# Designing a minibinder against the PpiC domain of SurA

The target was the PpiC domain of the chaperone SurA from Buchnera aphidicola subsp. Acyrthosiphon pisum.

Target sequence: VTEFYMQHCLIKPSVILTNTEAKKKIFNIYENIKKGIYTFDDAVKNLSDDYYSSNKKGDLGWISKESLGFDLNKKFLILDKNEISEPVKSNWGWHIFKILD

Starting binder, 79 residues: MSFADYFIDEARRMLRDQGRRYGLDEDDGRRILRDFVREAREAEDEDEAEDSFQGFRLAVAIRAAQRRQRREAEAELRR

The two are predicted to dock like this:
């Protein structure tokens, strides 16, 4: 399979939320999901800054493994179905990913 | 060539490829590249620049996927 089917939750730094604060927030969300305080779907719906995907369970569709590069592929390949990734930084901010297929 | 210049050149190549292949919005591409160029030039070493490049790669991949989804949804509505 040359693609991942993925969802994400995004926390974006802004004029009122620094990168450090966004990092702390996404790690807190990650821990809360791992503890069962709320689900990944709950976090996406209520907390995600990606408004295009937040009402679609964070759905990103199929993303090419080639476009993600070696390091991220390695991290995603070890995840079980419905398992969430550790937080990952991009130019937009901080993400938690869930790999569905 | 500096490590920053190397990754900036790679980023420009990737945007050209992703833009043609996935229909990435030109304004989004320019914005993502501008932010990455600034970060790459501020990096203290090659590892820091490479980490920034991976973040750029991820942002491009996600944005391209979102645009593809929007186009597919619009096409379905027209049917």
């Amino acid at each position: 399979v040359t693609e991942f089917y993925m969802q994400h939750c995004l926390i974006k730094p802004s004029v009122i939320l620094t990168n450090t604060e966004a990092k702390k927030k996404i790690f807190n969300i990650y821990e809360n999901i791992k503890k069962g305080i709320y689900t990944f779907d709950d976090a996406v719906k209520n907390l995600s800054d990606d408004y295009y995907s937040s009402n679609k369970k964070g759905d990103l569709g199929w993303i090419s493994k080639e476009s993600l590069g070696f390091d991220l592929n390695k991290k995603f390949l070890i995840l079980d179905k419905n398992e969430i990734s550790e937080p990952v930084k991009s130019n937009w901010g901080w993400h938690i990913f869930k790999i569905l297929d | 060539m500096s490590f920053a210049d190397y990754f900036i050149d790679e980023a420009r190549r990737m945007l050209r490829d992703q833009g043609r292949r996935y229909g990435l919005d030109e304004d989004d591409g320019r914005r993502i590249l501008r932010d990455f160029v600034r970060e790459a030039r501020e990096a203290e070493d090659e590892d820091e620049a490479e980490d920034s490049f991976q973040g750029f790669r991820l942002a491009v991949a996600i944005r391209a996927a979102q645009r593809r989804q929007r186009r597919e949804a619009e096409a379905e509505l027209r049917r």

The site combined a hydrophobic patch, formed by target L60, I63, L68, L72 and F97, with a loop bearing S90, N91 and W92. The target's acidic D50, D59 and E66 offered polar partners.

The starting binder engaged this surface mainly through helix 3. Its L58 and I62 lay on the patch, its A59 and R63 met target W92, and its Q66 hydrogen-bonded to target D50.

Each mutant was made from, and compared with, the best design so far, called the working design. All structures and binding effects described here were computed, not measured.

## L58I

The L58I change was predicted to leave binding about the same. In helix 3, binder L58 had reached target L72, S90 and F97. Isoleucine, which branches closer to the backbone, kept L72 and S90 but missed F97. Backbone hydrogen bonds to target N91 also disappeared, perhaps offset by a new bond from binder Q54 to the backbone of target L68. Leucine was retained.

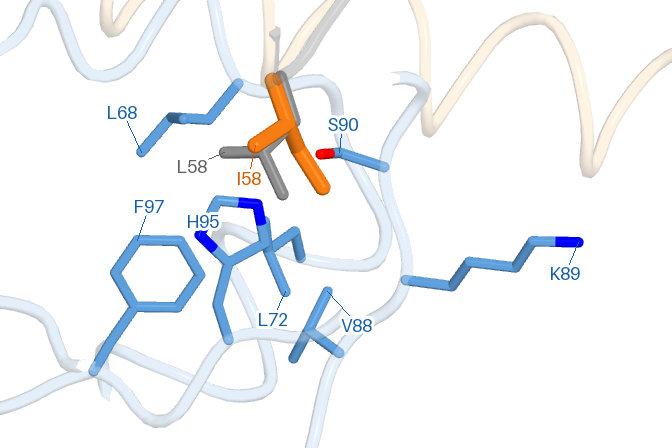
Binder L58I near target L72, S90 and F97, with the old side chain gray, the new one orange and target residues blue. The close-ups each come from a single predicted structure, whose polar contacts are dashed; the discussion ignores those that don't recur across predictions.

## A65G and Q69L

Together, A65G and Q69L were expected to enhance affinity slightly, and this mutant became the working design. Both lay in helix 3. Glycine gave up most of alanine's contact with target I63, while leucine traded a hydrogen bond to target D59 for packing along D59, L60 and G61. The broader packing may have outweighed the losses, but neither change was tested alone.

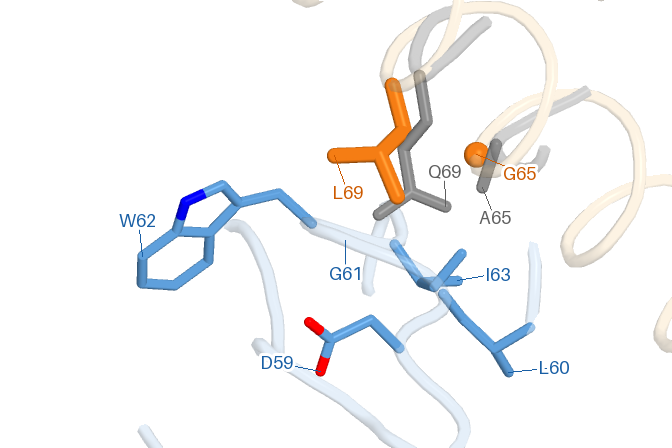
Binder Q69L and A65G beside target D59, L60, G61, W62 and I63.

## M14F, R21K, A59P and E72R

Predicted binding held steady with M14F, R21K, A59P and E72R, so the mutant was set aside. In binder helix 1, F14 settled against target S67 and K21 preserved the salt bridge to target E66. In helix 3, P59 added target S90 to its W92 contact, while R72 found no lasting partner. Binder I32 lost its hold on target N91 and W92, possibly cancelling the gains.

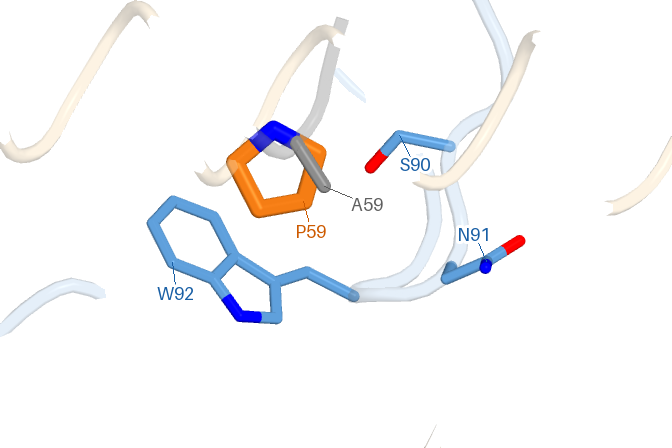
Binder A59P beside target S90, N91 and W92.

## A4V, R16E, Q18I and S52L

The mutant carrying A4V, R16E, Q18I and S52L was expected to have much the same affinity and was not kept. Binder positions 4 and 16, in helix 1, had no steady contact before or after. Binder Q18 and S52 had only grazed target S67 and N91, respectively, and their hydrophobic replacements engaged nothing, consistent with peripheral roles.

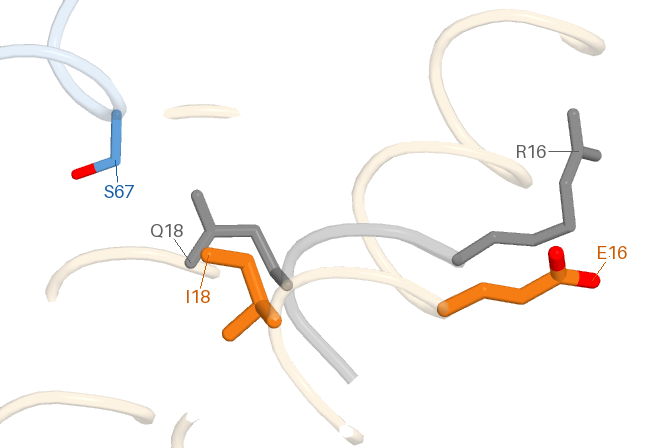
Binder Q18I and R16E, shown with target S67.

## G19R, R21K, A40V and E42R

A slight boost in binding was predicted for G19R, R21K, A40V and E42R, and all were carried forward. Binder positions 19, 40 and 42, in helices 1 and 2, had no steady contact with the target. The shorter K21 only brushed target E66, where arginine had formed a salt bridge. The contacts did not explain the gain.

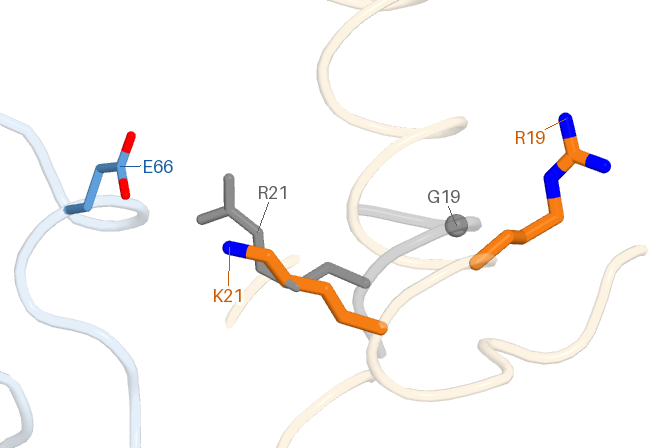
Binder R21K and G19R, shown with target E66.

## F36L

F36L was predicted to diminish binding slightly, and phenylalanine stayed. Either side chain at this helix 2 position scarcely reached target N91. Elsewhere, binder A59 lost its packing against target W92, although binder Q66 and R70 picked up target Y52. The larger aromatic ring may have helped hold the binder's helices in place beside the loop.

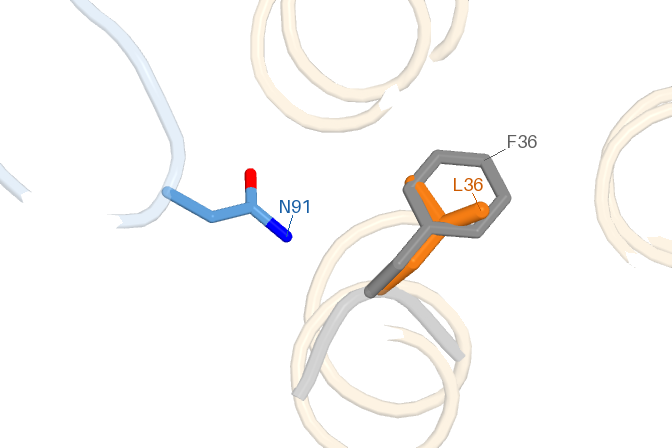
Binder F36L near target N91.

## A59P

On its own, A59P was expected to enhance affinity, and it entered the working design. Alanine in helix 3 had rested on target W92, whereas proline met both S90 and W92. Binder R63 also gained contact with target Y52. Proline often strains a helix, but its compact ring may have fitted this loop well. The earlier mutant containing it had shown no net gain, suggesting that the benefit depended on the surrounding sequence.

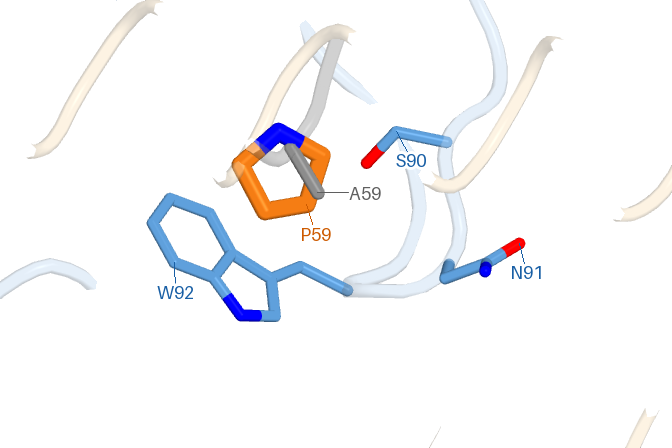
Binder A59P with the target loop residues S90, N91 and W92.

## F36T, L58M, P59Y and I62M

Combining F36T, L58M, P59Y and I62M was expected to reduce affinity, and the mutant was dropped. Binder M58 left target L72 and F97 for S67 and L68, and binder Y59 kept target W92 but lost S90. Binder M62 retained isoleucine's partners and added target H95, while binder T36 stayed at the fringe of target N91. The backbone bond from binder G55 to target N91 broke. A poorer fit at the center was plausible, though no single change could be blamed.

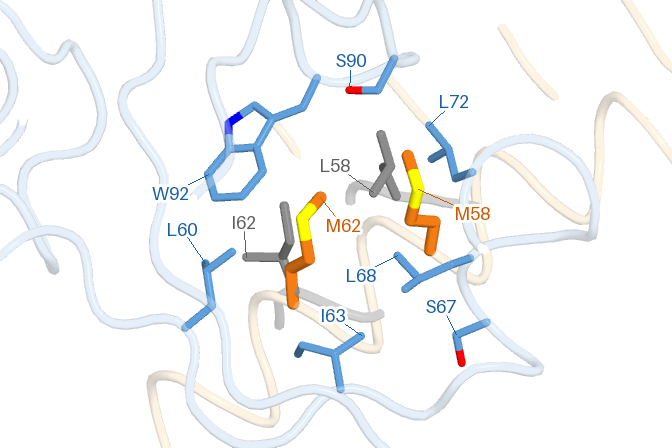
Binder I62M and L58M among target L60, S67, L68, L72, S90 and W92.

## F36T

F36T alone was predicted to diminish binding greatly and was rejected. The binder could not be placed on the target with confidence, so its new contacts could not be interpreted. Since binder F36 had hardly touched target N91, a structural role seemed likely: small, polar threonine may have supported the helices much less well than leucine or phenylalanine. Why the preceding mutant suffered less with the same change remained unclear.

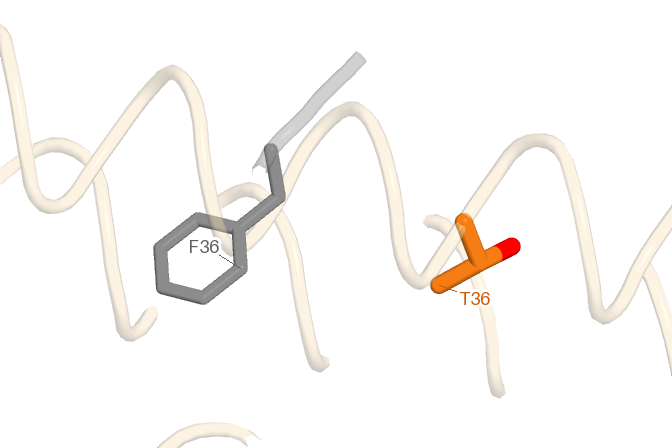
Binder F36T, with the old binder laid onto the new pose and no target residue close enough to be drawn.

## M14F, V37I, S52L and P59A

No appreciable shift in affinity was expected from M14F, V37I, S52L and P59A, and the working design stood. Binder F14 met target S67 as methionine had, and binder I37 and L52 offered little or no contact. Restoring alanine cost the contact with target S90. New hydrogen bonds from binder Q18, Y22 and I32 to target S67, S64 and N91, respectively, may have compensated.

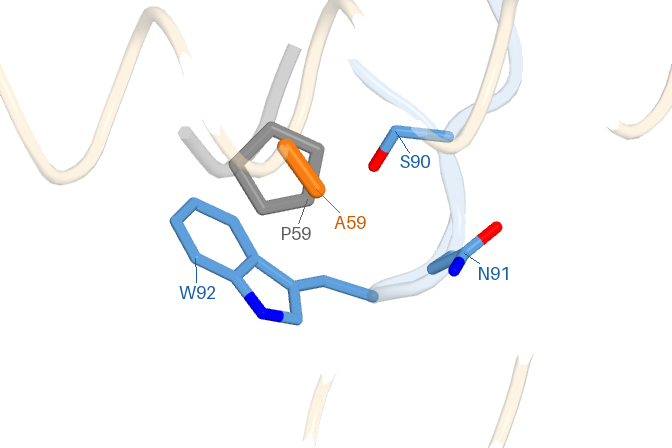
Binder P59A beside target S90, N91 and W92.

## E39Y, L58T, R68F and L69R

The changes E39Y, L58T, R68F and L69R were expected to reduce affinity sharply and were discarded. Binder Y39, in helix 2, gained packing against target N91, but helix 3 lost contacts along its length. Its T58 no longer reached target L72 or F97, its F68 could not keep arginine's salt bridge to target E3, and its R69 left target D59 and G61. Binder Q66 also released target D50 and L60. Both hydrophobic and polar losses probably contributed.

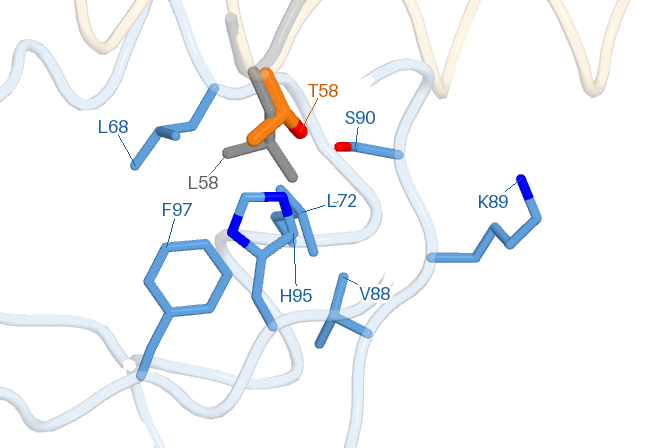
Binder L58T near target L72, S90 and F97.

## P59A and Q66E

P59A with Q66E was predicted to diminish binding severely, so neither was kept. Alanine again lost target S90. Further along helix 3, glutamate replaced the hydrogen bond to target D50 with a close approach of negative charges. Because P59A had been tolerated in another combination, this repulsion was the likelier cause, although Q66E was not tested alone.

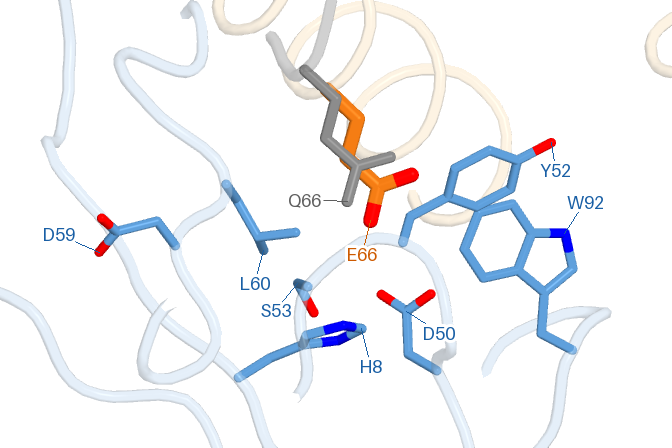
Binder Q66E near target D50, Y52, L60 and W92.

## F36Q, G55S, L58I and P59Y

Reduced affinity was expected for F36Q, G55S, L58I and P59Y, and the mutant was not adopted. Around the target loop, binder Q36 hydrogen-bonded to N91, binder S55 met S90, and binder Y59 exchanged S90 for N91 while keeping W92. However, binder I58 again missed target F97, and binder R57 lost its bonds to the backbone of target E66 and S67. The added loop contacts apparently could not offset these losses or the removal of binder F36.

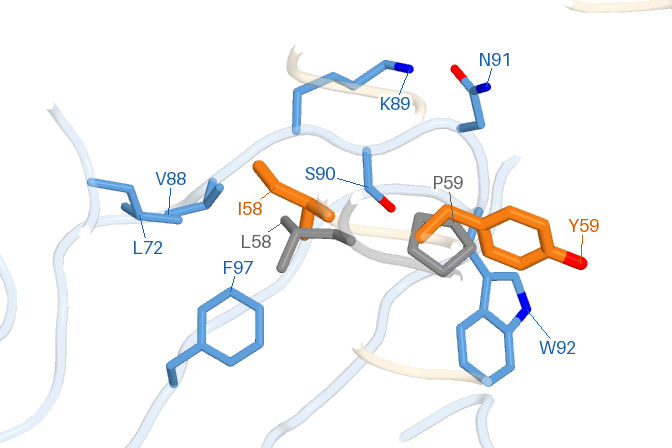
Binder L58I and P59Y with target L72, S90, N91, W92 and F97.

## Y22E, E39A, P59V and R63S

With Y22E, E39A, P59V and R63S, predicted binding was essentially unchanged, and none was carried forward. Binder E22 lost tyrosine's contact with target S64, and binder A39 lost a marginal one with target N91. Binder V59 lay against target N91 and W92, apparently a workable substitute for proline. Binder S63 gave up target Y52 and most of W92, hinting that arginine's contacts had brought little net benefit.

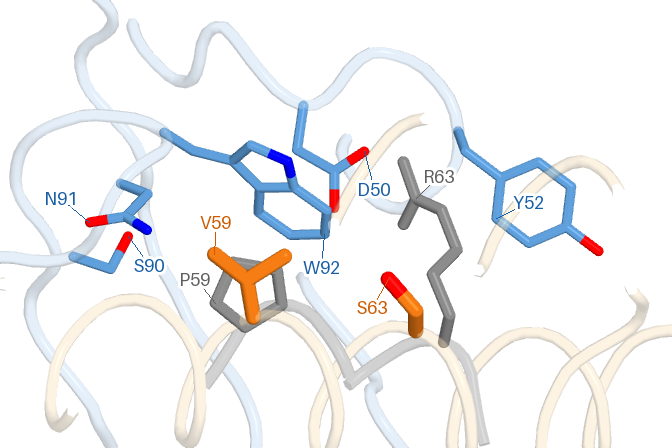
Binder P59V and R63S with target Y52, S90, N91 and W92.

## Y22V, V37I, D51E and P59V

Y22V, V37I, D51E and P59V were expected to leave affinity about level, so the working design remained. Binder V22 lost target S64, while binder positions 37 and 51 still had no steady partner. Binder V59 again met target N91 and W92, and a backbone hydrogen bond to N91 came from binder F56 in place of G55. The loop seemed able to accommodate another compact side chain.

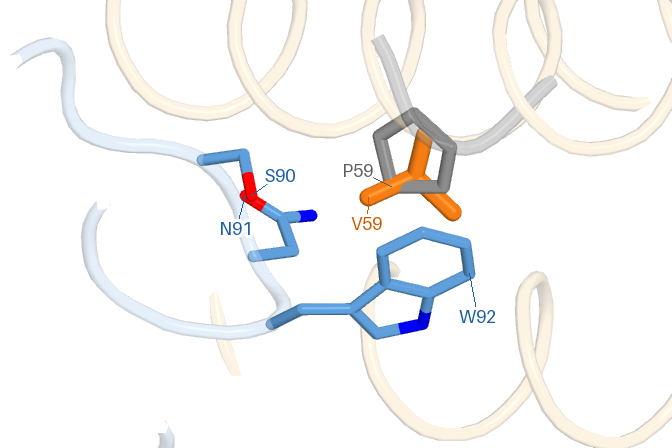
Binder P59V beside target S90, N91 and W92.

## R63M

The single change R63M was predicted to boost binding and was adopted. Methionine in helix 3 kept arginine's contact with target W92 but not with Y52. Binder R68 gained a hydrogen bond to the backbone of target W62, and binder L69 regained target L60. The intermittent salt bridge from binder K21 to target E66 was lost. An uncharged, flexible side chain may have suited the tryptophan ring better than arginine, while offering reach that serine lacked.

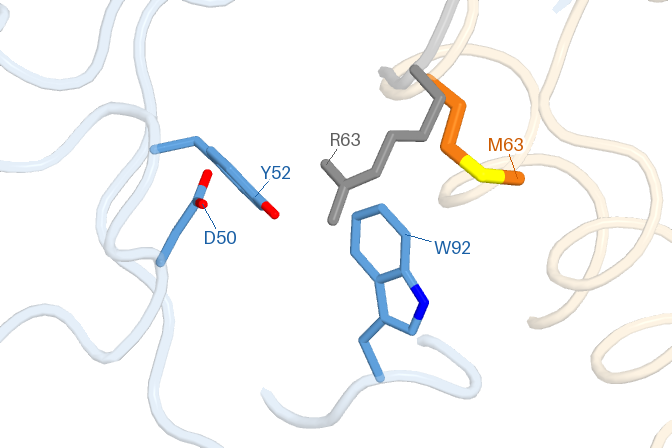
Binder R63M near target D50, Y52 and W92.

## The resulting design

The best design overall carried G19R, R21K, A40V, E42R, A59P, R63M, A65G and Q69L. Together, these changes were expected to enhance affinity greatly over the start, although confidence in the modelled interface was only moderate.

Final binder sequence: MSFADYFIDEARRMLRDQRRKYGLDEDDGRRILRDFVREVRRAEDEDEAEDSFQGFRLPVAIMAGQRRLRREAEAELRR

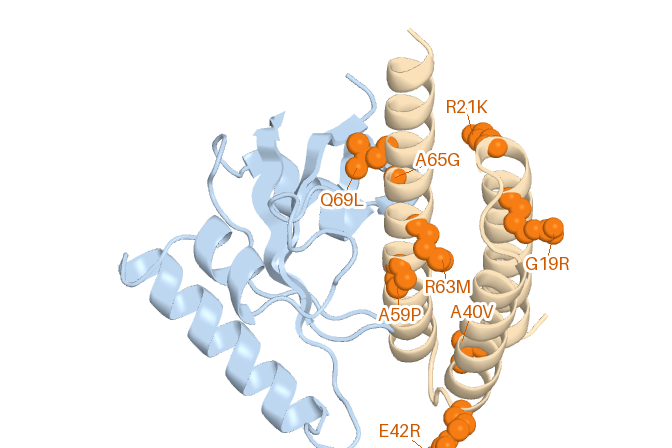
The whole final complex, with the target pale blue, the binder pale orange and side chains that differ from the start as orange spheres.

## What this target wanted from a binder

The predictions favored a helix with a hydrophobic center: binder L58 reaching target L72 and F97, and binder I62 spanning target L60, W92 and F97. Beside target W92, they favored a compact residue at binder position 59 and methionine at 63. P59 and M63 each improved predicted binding as single changes, though alanine and valine at 59 were tolerated in combinations.

Around this center, the favored design paired binder Q66 with target D50 and binder R68 with target E3, and laid binder L69 along target D59 to G61. Binder G55 and R57 hydrogen-bonded to the target backbone, whereas the salt bridge to target E66 appeared dispensable.

On the binder, the predictions argued against a negative charge at 66, a small polar residue at 58 and bulky tyrosine at 59, although each was seen only alongside other changes. They also favored keeping the aromatic F36, whose replacement diminished predicted binding even though it scarcely touched the target.